Researcher: The target is the alanyl-tRNA editing protein AlaX-M from Saccharolobus solfataricus: MTEELYLKDSYIKEFEGRVVRIEGNYVILDKTAFYPGGGGLDNDTGFLVNEKGERISVTEVKRGENGEILHKIDQNGSLNVNEKVIGTIDWDRRYRMMRLHTASHIVAALAYRKFGALITGGHISPEQAKDDFNVENKDTLIELINEANEIIKKDIELKIYFLPREEALMIPAIVKLAGRNPPQIPIWRIVEIPGIDIQADGGPHVKNTKEIGEIVLLKVENKGKGRKRVYYTVKP

The starting nanobody is: EVQLVESGGGLVQPGRSLTLSCAASGFTVSSTLMGWYRQAPGKQRELVAAIYLETIDYADSVKGRFTISRDNAKNSIYLQMNSLRPEDTALYYCAATNPWDEVYYWGQGTQVTVSS

This is the structural model for those sequences.
Amino acid sequence: MTEELYLKDSYIKEFEGRVVRIEGNYVILDKTAFYPGGGGLDNDTGFLVNEKGERISVTEVKRGENGEILHKIDQNGSLNVNEKVIGTIDWDRRYRMMRLHTASHIVAALAYRKFGALITGGHISPEQAKDDFNVENKDTLIELINEANEIIKKDIELKIYFLPREEALMIPAIVKLAGRNPPQIPIWRIVEIPGIDIQADGGPHVKNTKEIGEIVLLKVENKGKGRKRVYYTVKP
Amino acid sequence: EVQLVESGGGLVQPGRSLTLSCAASGFTVSSTLMGWYRQAPGKQRELVAAIYLETIDYADSVKGRFTISRDNAKNSIYLQMNSLRPEDTALYYCAATNPWDEVYYWGQGTQVTVSS
Repeated sequence: MTEELYLKDSYIKEFEGRVVRIEGNYVILDKTAFYPGGGGLDNDTGFLVNEKGERISVTEVKRGENGEILHKIDQNGSLNVNEKVIGTIDWDRRYRMMRLHTASHIVAALAYRKFGALITGGHISPEQAKDDFNVENKDTLIELINEANEIIKKDIELKIYFLPREEALMIPAIVKLAGRNPPQIPIWRIVEIPGIDIQADGGPHVKNTKEIGEIVLLKVENKGKGRKRVYYTVKP
Repeated sequence: EVQLVESGGGLVQPGRSLTLSCAASGFTVSSTLMGWYRQAPGKQRELVAAIYLETIDYADSVKGRFTISRDNAKNSIYLQMNSLRPEDTALYYCAATNPWDEVYYWGQGTQVTVSS
């Protein structure tokens, strides 16, 4: 079992860990700030530095079947079980995904509030986000992006906290994700953008909406059956 | 290797108290979603109490009677069970989970029997 430091603080970009197990090209640590992907987001990349000061690239991070965080390394034999390592996240990559992730929450919340539209799929890379919506009209998506940018300018501080599952389920906005089975875990991590969105979420976010910058619409595709795919990025 | 070892179960009379302990190894309880679950004969396993960071949750049936606590130095969690009732009779399990994957690690359990 790996301690997942990004659950407490998305801004941890350097950390000390200990090698618990090695499975081929994968290293399991006692704790990590490397995000394994999920919620549509790509995984982190970066480096581990061993006790000799050697840098070992982390090229992939994923969650294993036992809930452990697996770090794919490019240099087999460079690490030993019980060795201390210093992990460093590719911060430019991570921070862009944090900006897009928080932006996607605003976009999704507005789509639901204004049109009853639900996200049917999504993906976030460092370069862009794409979200699938049940909407009929492209022009409504353009207006939605413009409104999201007005919300960003309000300088809203995010709140991240933990609630008992039964308390979280009393929050109507959380229950509106009815297309998913609610997690059966007894305590949920809640990410709130006050007045805009509240969700159970395990991914990294920016602390304030101003850090998103500006959402820029890239394109809209028809996916058939009343679905649209929206591509957007953030500037600068 | 993840291991959870429960202890402190036994036979007690109604109204009495017991303390359950769970010693964890292979991970740190202070940063893990830890819980006590119980399973009575013929019933499904149910949550009793859970703790993550500073957040605690109790099943309604045990609120005010049971207290979960954590000792980080001993890498252990506890369940203080007061005012025990016959319906508290069950096999009590310590559990550890990753909150976003719903993968659970379980102990072997400790039996609590409340009976005259």

Where do they meet?

Modeller: The binder's CDR1 lies against target Met1 and Glu3 and, with CDR2, covers a hydrophobic patch of target Phe162, Ile185, Pro186 and Ile187. CDR3 reaches target Glu4, Leu7, Arg63, Asn66 and Gly67. Numbering is sequential along each chain, with no antibody scheme. All structures and binding outcomes here are predicted rather than measured.

Researcher: The first trial combines T32K, N98A and V103T. Binder Thr32 touches target Met1, binder Asn98 hydrogen-bonds to target Glu4 and the Gly67 backbone, and binder Val103 rests on target Asn66 and Gly67. How does this look for binding?

Modeller: Poor; predicted binding deteriorates. Binder Lys32 and Thr103 keep the old contacts, the lysine adding a bond to target Thr2's backbone, but Ala98 loses both hydrogen bonds. That loss is a plausible cause, though the substitutions are not separated.

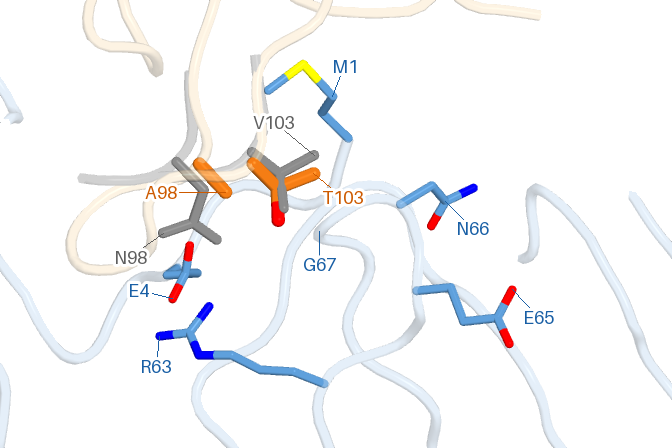
N98A and V103T near target Glu4, Asn66 and Gly67, with old side chains gray, new ones orange and target residues blue. These views use one predicted model apiece and draw its polar contacts as dashes; the discussion ignores those that don't recur across predictions.

Researcher: Binder Ile51 only grazes target Ile187. What would you anticipate from I51V?

Modeller: Essentially no change in predicted binding. Valine is just as peripheral, so the missing carbon probably matters little. Ile51 stays.

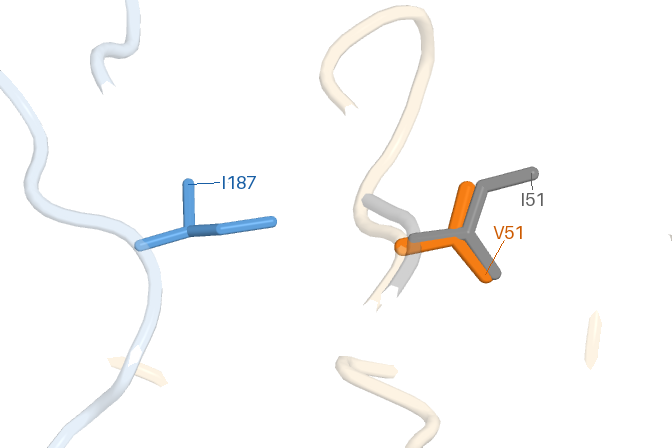
I51V beside target Ile187.

Researcher: N98V alone replaces the binder's link to target Glu4 and Gly67. Does it outperform the working design?

Modeller: No, it is predicted to underperform. Valine leans on target Met1 and makes neither hydrogen bond, suggesting that a nonpolar contact cannot replace the amide's polar ones.

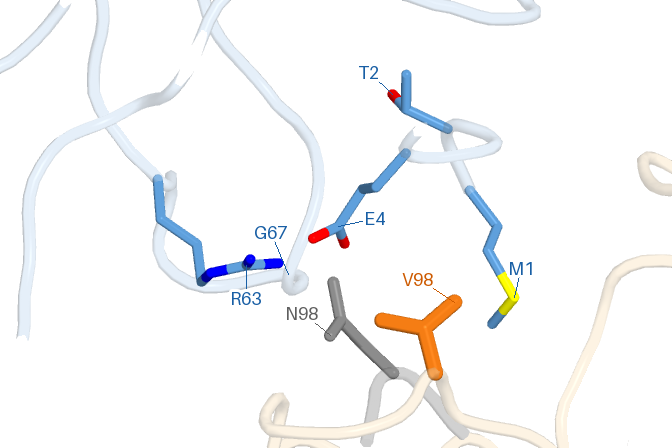
N98V among target Met1, Glu4 and Gly67.

Researcher: Binder Pro99 touches target Leu7. Does P99W reduce affinity?

Modeller: No, predicted affinity seems steady, and the substitution is not kept. Tryptophan retains target Leu7 and adds Phe162, Ile185, Ile187, Trp188 and Arg189. A few contacts elsewhere disappear, but why the broader footprint brings no gain is unclear.

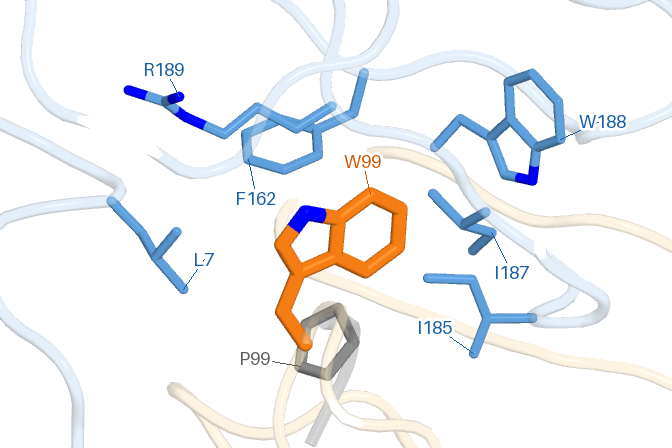
P99W with target Leu7, Phe162, Ile187 and Trp188.

Researcher: Next come I51R, L53S and P99F. Binder Ile51 skims target Ile187, binder Leu53 lies against target Lys8 and Phe162, and binder Pro99 meets target Leu7. How does the set look?

Modeller: A little poor; modelled binding slips slightly, so the start remains the working design. Binder Arg51 stays peripheral, and Phe99 adds target Phe162 and Ile187. Binder Ser53 hydrogen-bonds to target Lys8 but gives up leucine's packing, which may offset any benefit from the new ring.

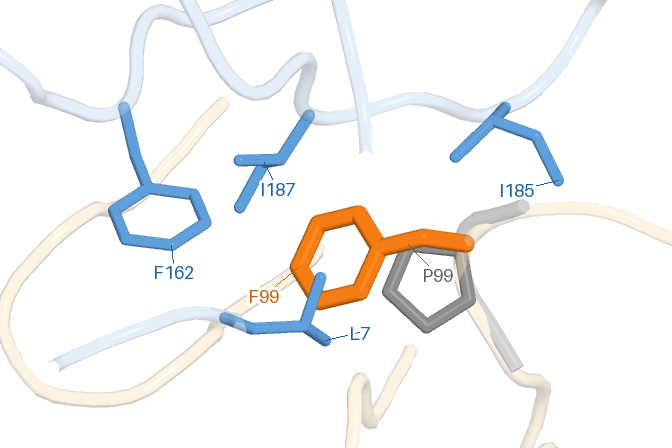
P99F with target Leu7, Phe162 and Ile187.

Researcher: Binder Thr97 hardly reaches target Met1 and Ile185, binder Pro99 touches target Leu7, and binder Trp100 spans target Leu7, Arg189 and Ala200 through Gly202. What would you anticipate from T97I, P99I and W100V together?

Modeller: A large predicted improvement, making this the working design. Binder Ile97 now sits on target Ile185 and Pro186, binder Ile99 on target Phe162 and Ile187, and binder Val100 on target Leu7 and Arg63. Branched aliphatic side chains probably fit the hydrophobic patch well, but no single substitution can take the credit.

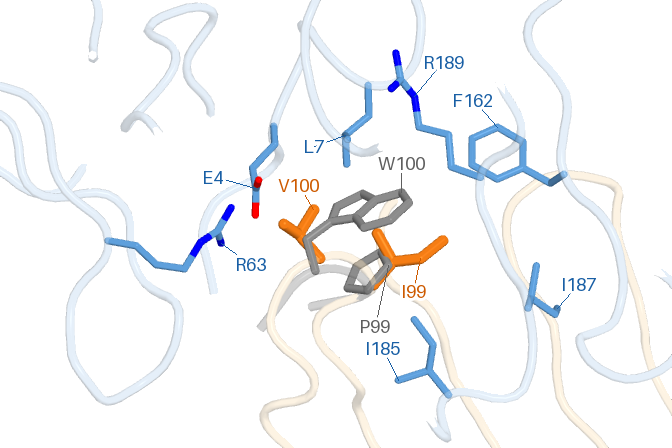
W100V and P99I among target Leu7, Arg63, Phe162 and Ile187.

Researcher: Binder Asp101 now lies against target Arg63 and forms a salt bridge with it. Is it fair to say D101S outperforms the working design?

Modeller: Yes, slightly, in the prediction, and it is carried forward. Serine still touches that arginine without the salt bridge. The contacts do not explain the gain, though serine may cost less to strip of water than a carboxylate.

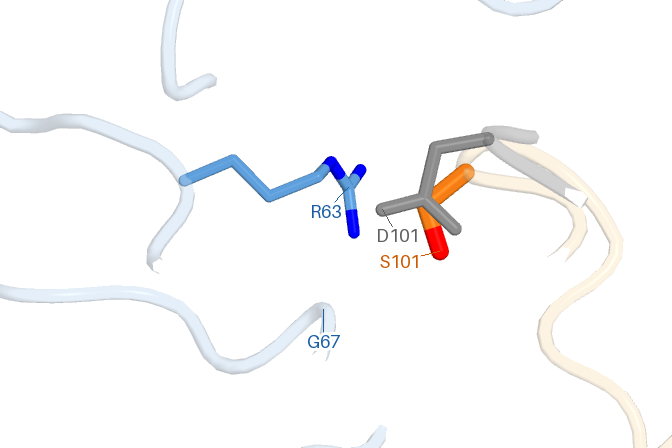
D101S beside target Arg63 and Gly67.

Researcher: Binder Leu33 covers target Ile185, Pro186 and Ile187, while binder Ser101 and Val103 touch target Arg63 and Asn66 respectively. Do L33H, S101H and V103Y reduce affinity?

Modeller: No, computed affinity holds steady, and none is kept. Binder His33 trades target Ile185 for a hydrogen bond to the Ile187 backbone. Binder His101 nearly loses target Arg63, while binder Tyr103 picks up that arginine and target Gly67. Gains and losses may cancel.

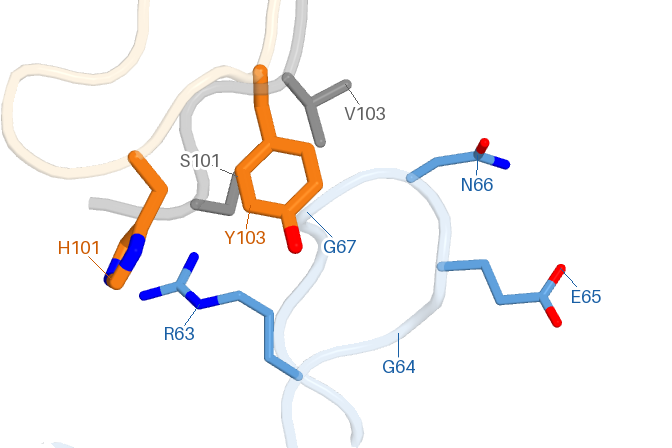
V103Y and S101H near target Arg63, Asn66 and Gly67.

Researcher: Binder Asn98 still hydrogen-bonds to target Glu4. How does N98D look?

Modeller: Poor; binding is predicted to weaken. Aspartate gains a salt bridge with target Arg63 but puts a negative charge beside Glu4. Its shape is close to asparagine's, so repulsion and the missing hydrogen-bond donor are the likely causes.

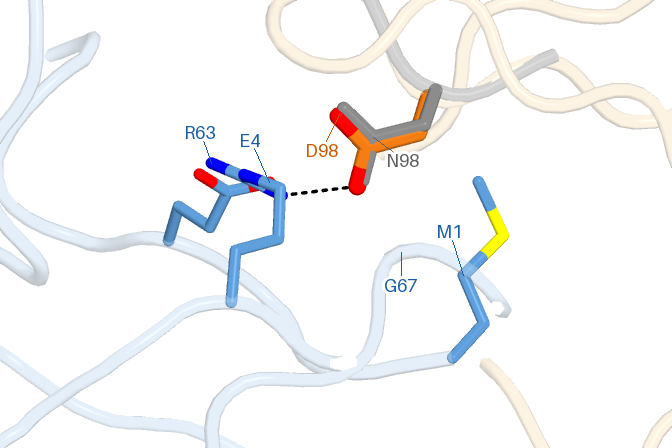
N98D with target Glu4 and Arg63.

Researcher: Binder Asp57 rests on target Pro164. What outcome would you expect from D57A?

Modeller: An improvement in predicted binding, so it joins the working design. Alanine keeps the same contact, and a methyl group probably suits the nonpolar proline ring better than a carboxylate. It may also ease repulsion from target Glu166, which lies near the aspartate in some of the models.

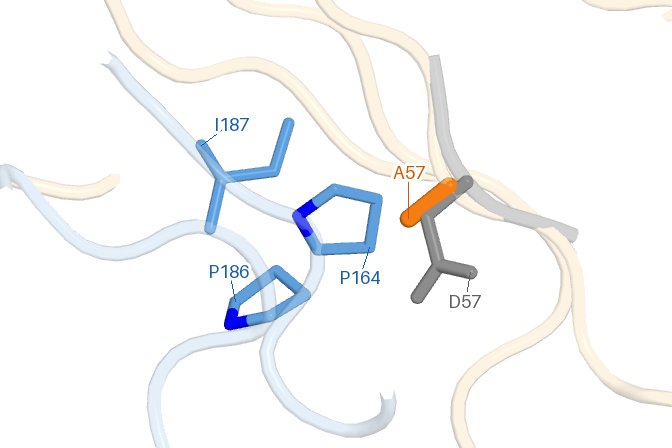
D57A near target Pro164, Pro186 and Ile187.

Researcher: Consider L33V, I51L and N98F. Binder Leu33 covers target Ile185 through Ile187, binder Ile51 brushes target Ile187, and binder Asn98 bonds to target Glu4. Does this variant outperform the working design?

Modeller: No, it underperforms in the prediction. Binder Val33 retains only target Ile187, and binder Leu51 remains marginal. Binder Phe98 meets target Met1 and Gly67 but loses the Glu4 bond. That fits the other replacements of the asparagine, although reduced packing at position 33 could contribute.

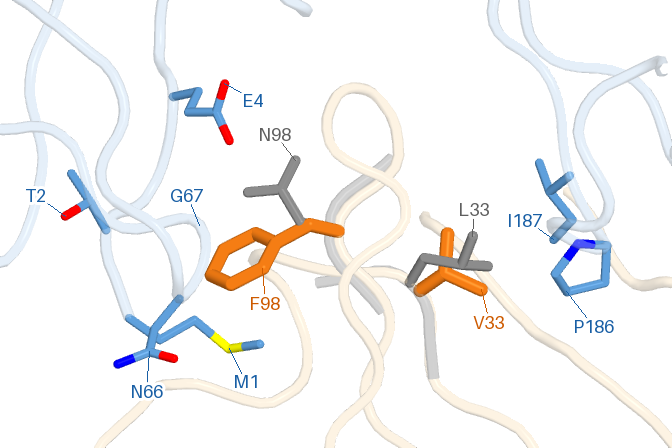
N98F and L33V with target Met1, Glu4, Gly67 and Ile187.

Researcher: Binder Ile99 sits against target Phe162. Does I99D reduce affinity?

Modeller: Yes, modelled affinity seems to decrease. Aspartate leaves that ring and scarcely reaches target Leu7 and Ile185, while binder Leu33 and Ile97 lose their hold on target Ile185. A charge is probably unwelcome on such a nonpolar surface.

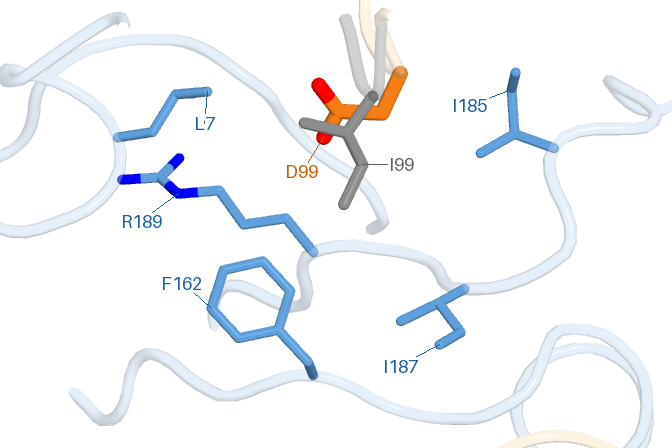
I99D among target Leu7, Phe162 and Ile185.

Researcher: Binder Gly26 has only a glancing contact with target Met1. What would you anticipate from G26F?

Modeller: Essentially no change in computed binding, so glycine stays. Phenylalanine hardly reaches the target either, so its bulk presumably buries little extra surface.

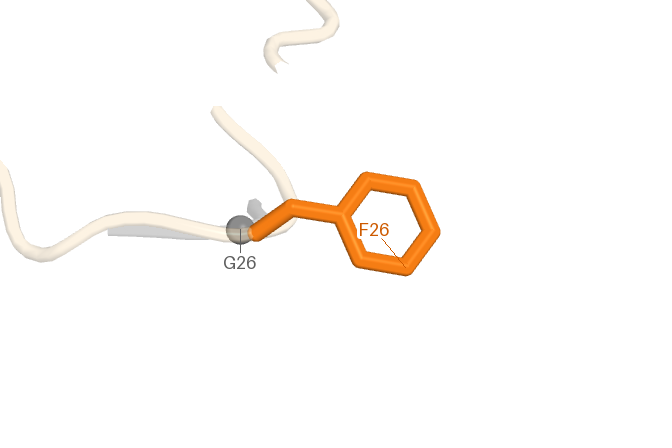
G26F on the binder, with no target residue close enough to be drawn.

Researcher: Binder Tyr52 lies across target Phe162 and Ile187. Does Y52L outperform the working design?

Modeller: No, predicted binding declines. Leucine touches both residues, but binder Ile99 loses target Phe162 and binder Leu33 loses target Ile185. The flat aromatic ring may fill this space better and support the packing around it.

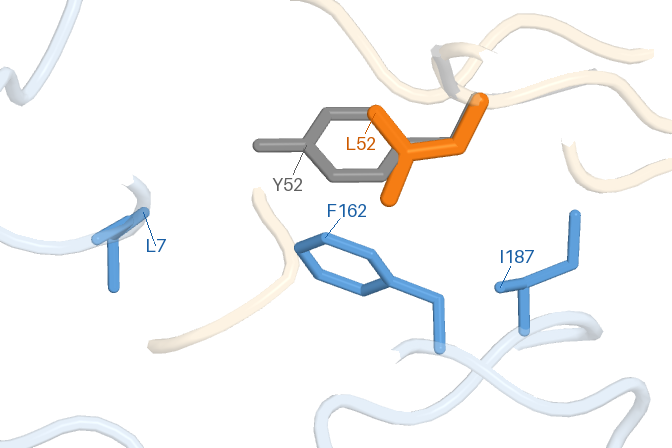
Y52L with target Leu7, Phe162 and Ile187.

Researcher: Which design comes out best overall?

Modeller: The one carrying D57A, T97I, P99I, W100V and D101S, which is predicted to bind far better than the start, with a confidently modelled interface. Its sequence is: EVQLVESGGGLVQPGRSLTLSCAASGFTVSSTLMGWYRQAPGKQRELVAAIYLETIAYADSVKGRFTISRDNAKNSIYLQMNSLRPEDTALYYCAAINIVSEVYYWGQGTQVTVSS

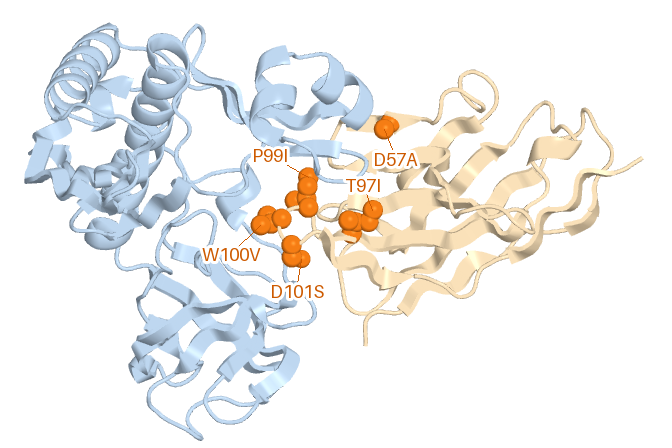
The whole final complex, with the target pale blue, the binder pale orange and side chains that differ from the start as orange spheres.

Researcher: What does this target want from a binder?

Modeller: The predictions favor nonpolar cover over target Phe162 and Ile185 through Ile187. On the binder, that means an aromatic Tyr52 and the combination of Ile97, Ile99 and Val100, the last reaching target Leu7 and Arg63. Binder Leu33 and Leu53 complete the cover, though they are varied only alongside other positions. The predictions also favor a neutral hydrogen-bond donor, binder Asn98, facing target Glu4, and small uncharged residues, binder Ala57 and Ser101, against target Pro164 and Arg63 respectively.

They disfavor aspartate at binder positions 57, 98 and 99, and mildly at 101, even where it forms a salt bridge. They also disfavor nonpolar replacements at 98 and leucine at 52. Bulk alone, as with tryptophan at 99 or phenylalanine at the outlying position 26, brings no predicted benefit.